The target is 60S ribosomal protein L9.

Target sequence: MIVGVTKGFEYKMRFVYAHFPINVTMANKGTRVEIRNFLGEKIVRVVECDPGVTVTRTVEVKDEIVLVGNDINCVSRTAALIQQICAVKRKDIRKFLDGIYVSAKGNVVKS

Starting binder sequence: HHDDEEDEALIESYYKQRERLFDEALEAADKNGNAELSDEAFDKTIAKVYELREKLIEALDNQ

Predicted structure:
Amino acid sequence: MIVGVTKGFEYKMRFVYAHFPINVTMANKGTRVEIRNFLGEKIVRVVECDPGVTVTRTVEVKDEIVLVGNDINCVSRTAALIQQICAVKRKDIRKFLDGIYVSAKGNVVKS
Amino acid sequence: HHDDEEDEALIESYYKQRERLFDEALEAADKNGNAELSDEAFDKTIAKVYELREKLIEALDNQ
């Protein structure tokens, strides 16, 4: 058994898009999430993570990000903000299912 | 009330139901507080969201 310090809680999110690949980049050591090309739009959608939450890209799985933090409420709220920032108005909802969806929830280290 | 307000309520309900579909899928996949959707489970849940969206579109068109 490897003993180490972990951040506790982990959410994974996947990108869903039909035509315009969603571009997600992180700034400020993983605390600023920048979403580009959503539905082909030029506007950059920005989520600032709650305290203690960092976001990274998964190397082995394309179109996936991982949120990690010690406070479940902060991790969960950051995930909700990412999902909500991709919400569309009436006309746009008829076009696509595009968005970023939570696909996993858990602990980084199972005790 | 205005048609725009009714449409917004339908859209809000769609997003709440969409969240519920994923919550239910994650609960079914939950093992001791750790839940991860397989590719198949994720795709099945997206297919349910697609059906939900089609119902929303039909409701909006009846306004």

All structures and outcomes here are computed predictions, with no experimental confirmation.

## Mutant 1: Y15I+I57W

Binder Y15 rests against target A87 and hydrogen-bonds to the backbone of target V88, while binder I57 has no lasting contact. What does Y15I+I57W do?

Prediction: It ranks lower, so the starting binder remains the working design. W57 reaches target I93, but I15 loses both of the tyrosine's contacts, which probably outweighs that gain.

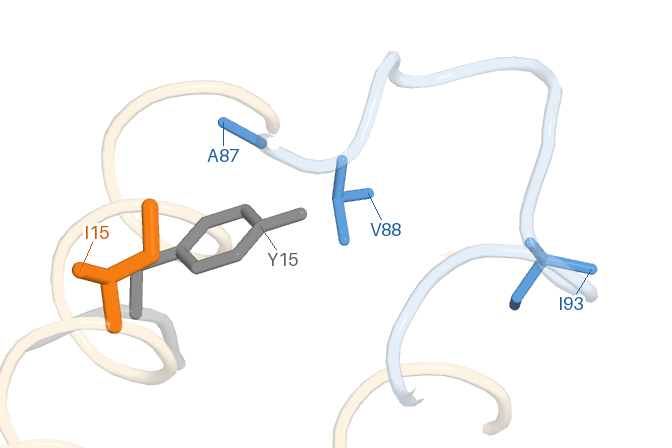
Y15I with target A87, V88 and I93, showing the old side chain in gray, the new one in orange and target residues in blue. Dashes in these pictures mark polar contacts in a single prediction; the text counts only contacts that most of the models share.

## Mutant 2: L37F

In the binder's loop, L37 lies against target S103, and their backbones share a hydrogen bond. How does L37F fare?

Prediction: It is predicted to impair binding severely. No reliable bound arrangement emerges, perhaps because the bulkier ring cannot fit where the backbones meet.

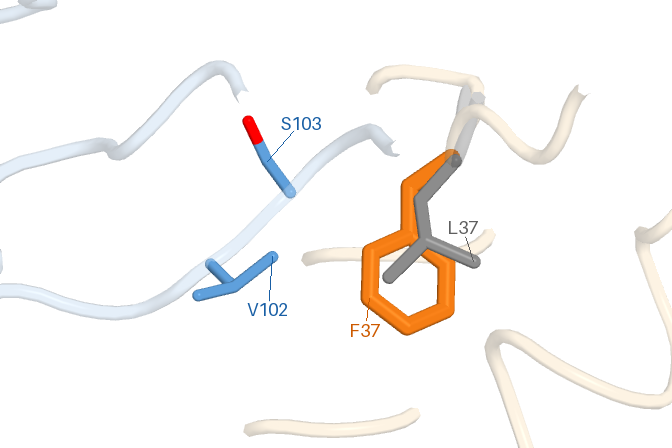
L37F beside target V102 and S103.

## Mutant 3: Y14I+N32Q

Y14, in the binder's first helix, only grazes target L97, and loop residue N32 has no regular partner. What follows from Y14I+N32Q?

Prediction: Expected affinity is about the same, and neither replacement is kept. Binder I14 and R18 now touch target F96, while Q32 stays free. The lost hydrogen bond from binder N34 to target N107 may help cancel those gains.

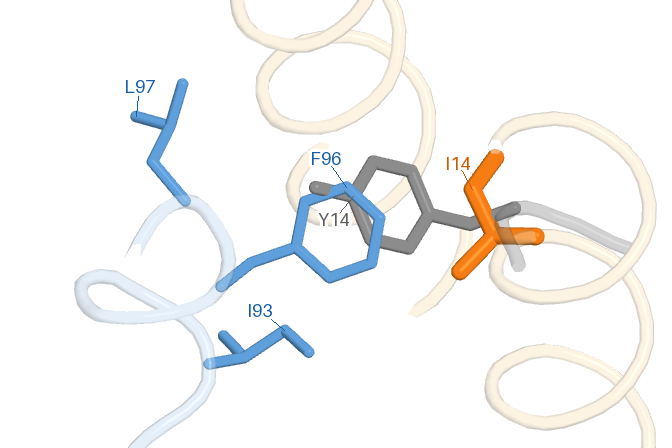
Y14I with target I93, F96 and L97.

## Mutant 4: L37E+Y50K

Binder L37 pairs with target S103, and Y50, in the binder's second helix, leans on target L97. What if L37E+Y50K makes both charged?

Prediction: This mutant ranks far lower and cannot be placed on the target with confidence. Together with L37F, it suggests that the loop depends on leucine's shape and nonpolar character, although Y50K could also contribute.

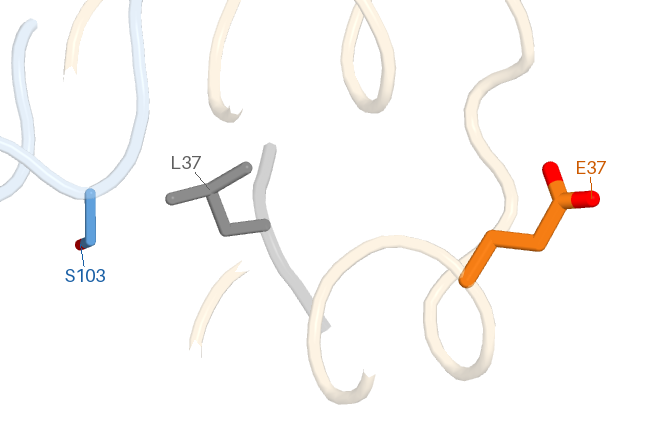
L37E near target S103, with the mutant superimposed on the working design's pose.

## Mutant 5: R18K+A35F

R18, in the binder's first helix, touches and hydrogen-bonds to target Y101, and the backbone of loop residue A35 bonds to that of target K105. What comes of R18K+A35F?

Prediction: The pair is expected to reduce affinity sharply, and no dependable complex forms. Lysine may fail to reproduce arginine's bonding, or phenylalanine may crowd the loop; their effects cannot be separated.

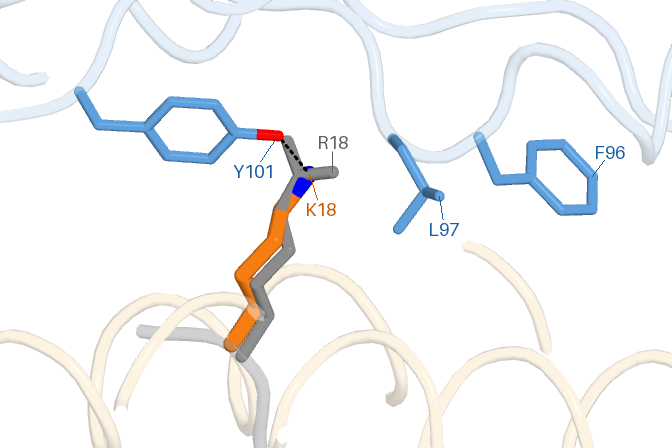
R18K with target F96, L97 and Y101.

## Mutant 6: A35G+A47E

Binder A35 holds target K105 through its backbone, whereas A47 in the second helix makes no lasting contact. How does A35G+A47E compare?

Prediction: It ranks much lower. G35 keeps the backbone bond and E47 finds no partner, but binder N34 loses its bond to target N107, and binder E36 approaches the like-charged target E64. Mutant 3 tolerates both shifts, so the contacts explain little; glycine may make the loop too flexible.

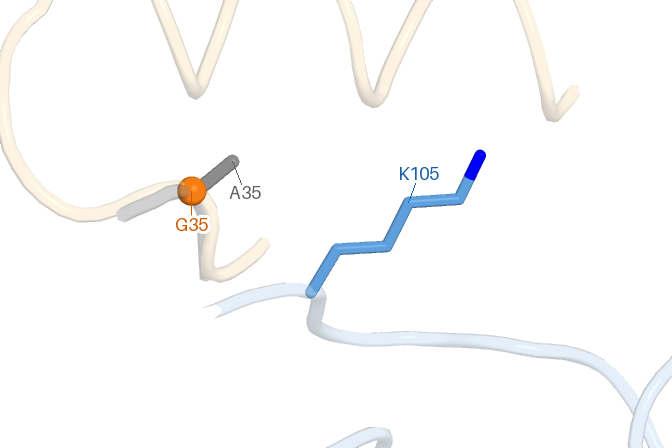
A35G beside target K105.

## Mutant 7: R18Y

What happens when R18Y alone replaces the binder arginine that lies against target Y101 and hydrogen-bonds to it?

Prediction: The replacement is predicted to diminish binding. Y18 has no persistent target contact, suggesting that a rigid ring cannot match arginine's flexible reach.

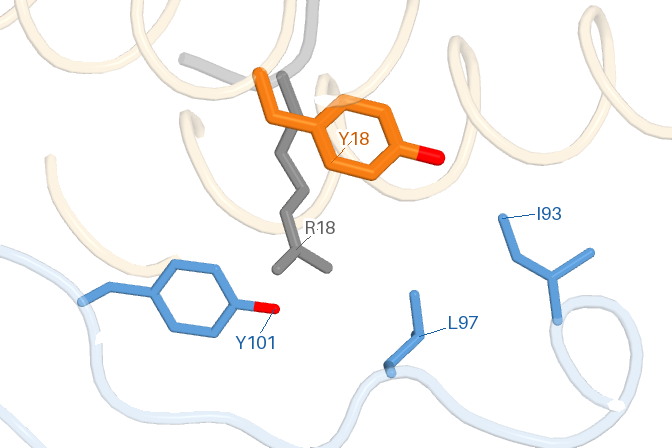
R18Y with target I93, L97 and Y101.

## Mutant 8: I46E

I46, in the binder's second helix, nestles against target V16 and Y101. What is the effect of I46E?

Prediction: It is expected to reduce affinity greatly. E46 still meets target V16 but loses Y101, and burying a charge against this largely nonpolar patch is probably costly.

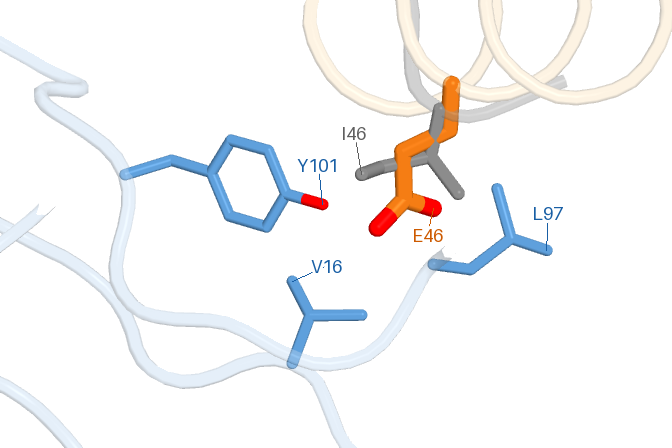
I46E with target V16, L97 and Y101.

## Mutant 9: I46M

What if the same binder isoleucine, next to target V16 and Y101, undergoes I46M?

Prediction: This is predicted to improve binding, and the mutant becomes the working design. M46 retains both partners and adds target L97, probably because its longer, flexible chain spans the patch. Elsewhere, binder R53 hydrogen-bonds to the backbone of target R94, and binder L60 meets target I93.

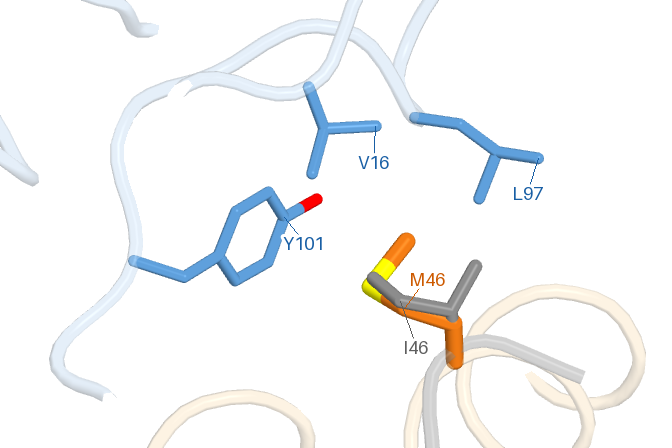
I46M with target V16, L97 and Y101.

## Mutant 10: Y14V+Y50E

In the working design, binder Y14 now touches target F96 and hydrogen-bonds to its backbone, while binder Y50 rests on target L97. Where does Y14V+Y50E rank?

Prediction: It ranks far higher, and both replacements join the working design. V14 still touches target F96, and E50 only brushes target L97. Binder R18 and V49 gain contact with F96 as binder I11 loses it, and binder E36 gives up a salt bridge to target K12. Removing the large rings may let the helices settle around F96, but neither replacement can be credited alone.

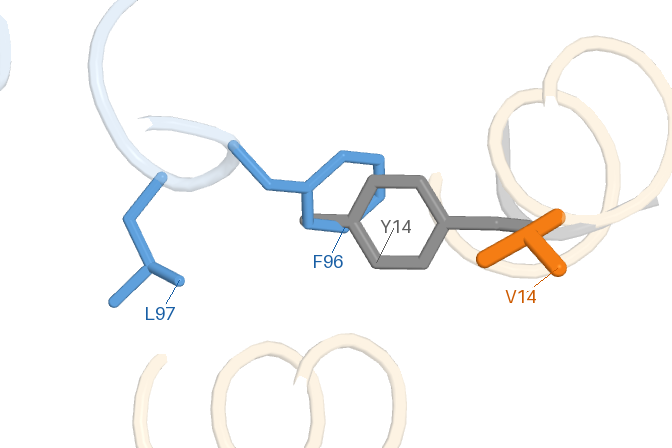
Y14V beside target F96 and L97.

## Mutant 11: V49I

V49, in the binder's second helix, sits against target F96 and L97. What does one more carbon, through V49I, do?

Prediction: It is predicted to diminish binding markedly. I49 keeps both contacts, but binder L56 parts from target F96. The added bulk may wedge a snug region apart.

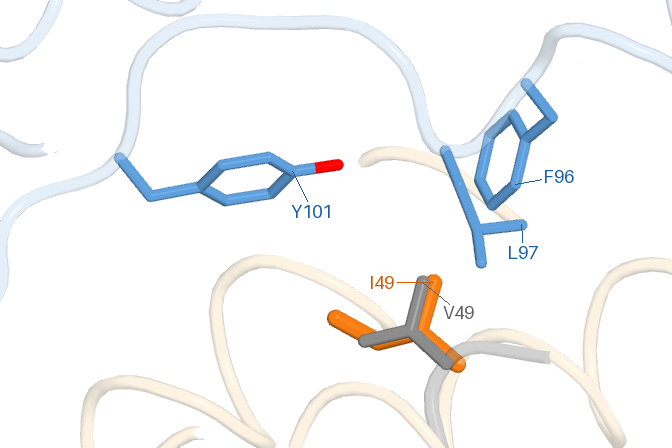
V49I with target F96, L97 and Y101.

## Mutant 12: E36L+M46V

Binder loop residue E36 touches target A104, and binder M46 spans target V16, L97 and Y101. How does E36L+M46V fare?

Prediction: It ranks far below the working design. L36 keeps its contact, but V46 loses target Y101, and binder R53 and L56 shed contacts too, despite a new salt bridge from binder D61 to target R94. Valine is plausibly too short, though E36L may share responsibility.

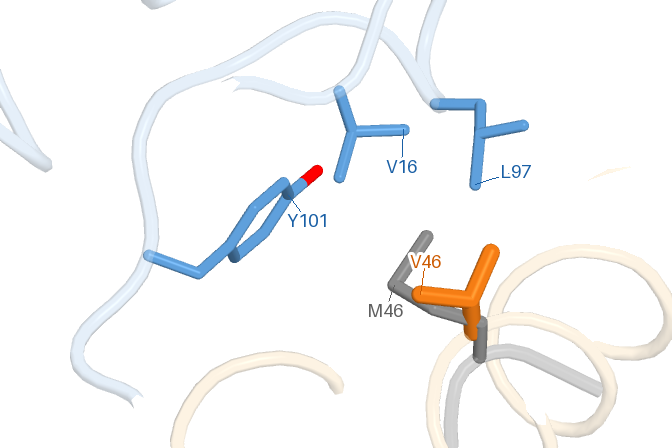
M46V with target V16, L97 and Y101.

## Mutant 13: I11Y

I11, in the binder's first helix, lies against R90 and I93 in a target loop. What does I11Y bring?

Prediction: The replacement is expected to reduce affinity steeply. Y11 adds contact with target K89 and a hydrogen bond to the R90 backbone. However, binder D7 loses its salt bridge to R90, and binder R53 and L56 leave target L97 and F96, respectively. The ring's local gains seem to disturb the wider fit.

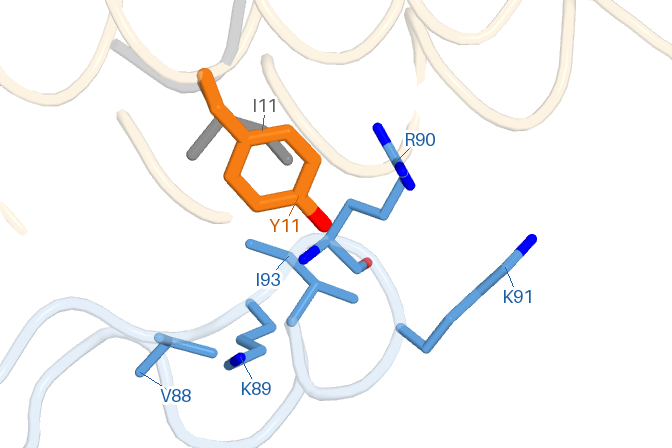
I11Y with target V88, K89, R90, K91 and I93.

## Mutant 14: N34K

Binder loop residue N34 hydrogen-bonds to the backbone of target N107. What changes with N34K?

Prediction: Modelled binding is essentially unchanged, and N34 stays. K34 merely skims target K105, G106 and N107, so the asparagine's bond appears to contribute little.

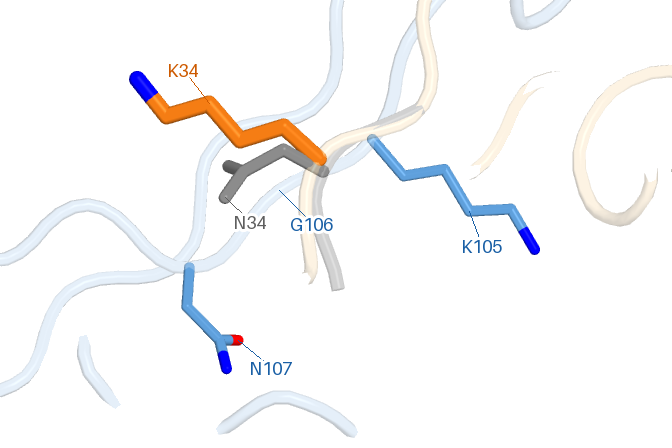
N34K beside target K105, G106 and N107.

## Mutant 15: V14F+R18L

Binder V14 touches target F96, while binder R18 contacts and hydrogen-bonds to both target F96 and Y101. What results from V14F+R18L?

Prediction: The pair is predicted to impair binding. F14 shifts to target I93, L18 keeps only a nonpolar contact with target Y101, and binder Y15 and V49 also lose target F96. The missing hydrogen bonds and looser hold on F96 probably outweigh gains such as the restored salt bridge between binder E36 and target K12.

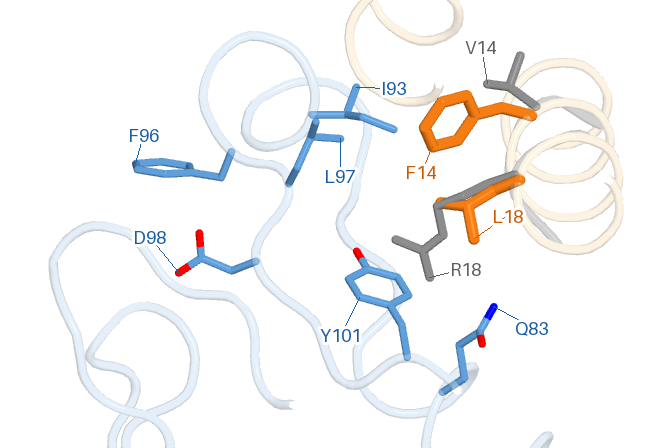
V14F+R18L with target Q83, I93, F96, L97, D98 and Y101.

## Mutant 16: M46I

Binder M46 covers target V16, L97 and Y101. What if M46I restores the original residue, now alongside binder V14 and E50?

Prediction: The mutant ranks much lower. I46 reaches only target Y101, and binder L56 loses target F96, although binder E50 settles against target L97. This supports the idea that methionine's unbranched length suits the patch.

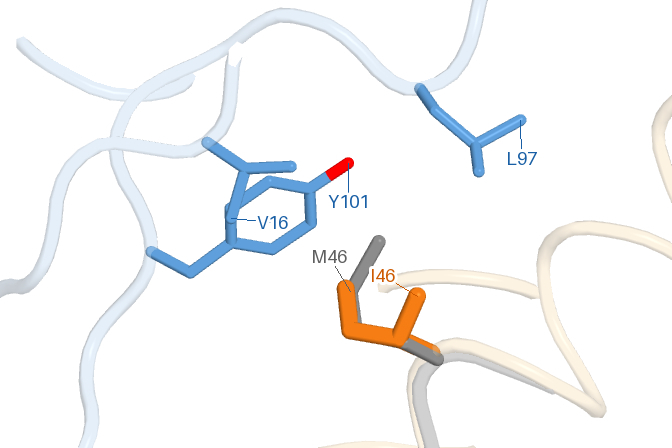
M46I with target V16, L97 and Y101.

## Mutant 17: L56M

L56, late in the binder's second helix, rests against target I93 and F96. How does L56M compare?

Prediction: Expected affinity holds level, and the working design keeps leucine. M56 has the same partners, suggesting that either nonpolar chain fills this space.

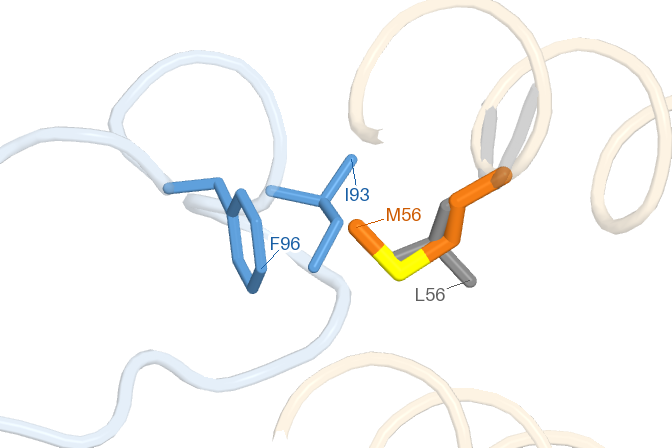
L56M beside target I93 and F96.

## Mutant 18: L56M+L60V

Binder L56 touches target I93 and F96. One turn along, binder L60 meets target R90 and I93, with its backbone hydrogen-bonded to R90. What does L56M+L60V do?

Prediction: It ranks about the same and is not adopted. Both side chains keep their partners, but V60 lacks the backbone bond. A new salt bridge from binder D61 to target R94 may compensate.

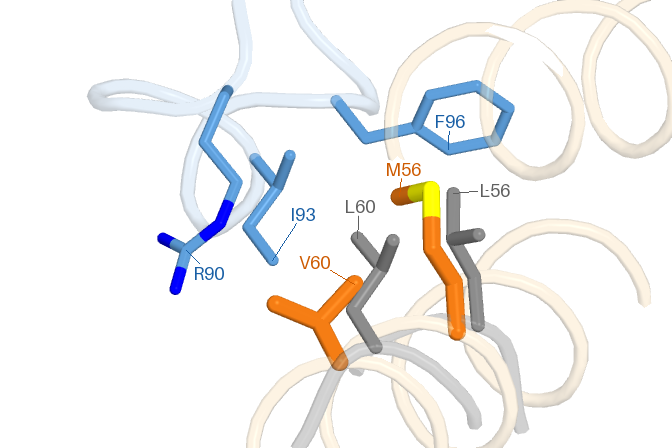
L56M+L60V with target R90, I93 and F96.

## Which design ranks highest?

Mutant 10, carrying Y14V+I46M+Y50E relative to the start, is the best overall. It ranks far higher than the starting binder, and its interface is predicted with confidence.

Final binder sequence: HHDDEEDEALIESVYKQRERLFDEALEAADKNGNAELSDEAFDKTMAKVEELREKLIEALDNQ

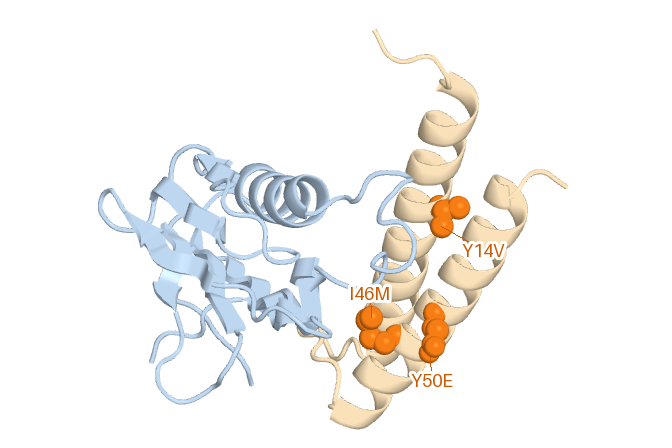
The final complex, with the target in pale blue, the binder in pale orange and the side chains changed by Y14V+I46M+Y50E as orange spheres.

## What does this target want from a binder?

The predictions favor closely fitted nonpolar cover over target V16, I93, F96, L97 and Y101. On the binder, that means methionine at 46, valine at 49, isoleucine at 11, and leucine or methionine at 56. Binder V14 and E50 are favored as a pair over two tyrosines. Binder F22 and F42 also lie against target Y101, though neither is varied.

Around this core, the predictions favor binder R18, hydrogen-bonded to target F96 and Y101, and probably Y15, bonded to target V88. The binder's loop pairs backbones with target K105 and S103 through A35 and L37, and appears to need leucine at 37 and possibly alanine at 35. Binder D7, D23 and D39 form salt bridges with target R90, K105 and R14, respectively, but their importance is untested. Binder positions 34 and 60 tolerate some change.

The predictions argue against extra bulk at binder positions 11, 37 and 49, a charged or short, branched residue at 46, and giving up arginine at 18. A replacement that preserves or adds local contacts can still rank far lower, so the fit of the whole interface deserves attention, especially around target F96.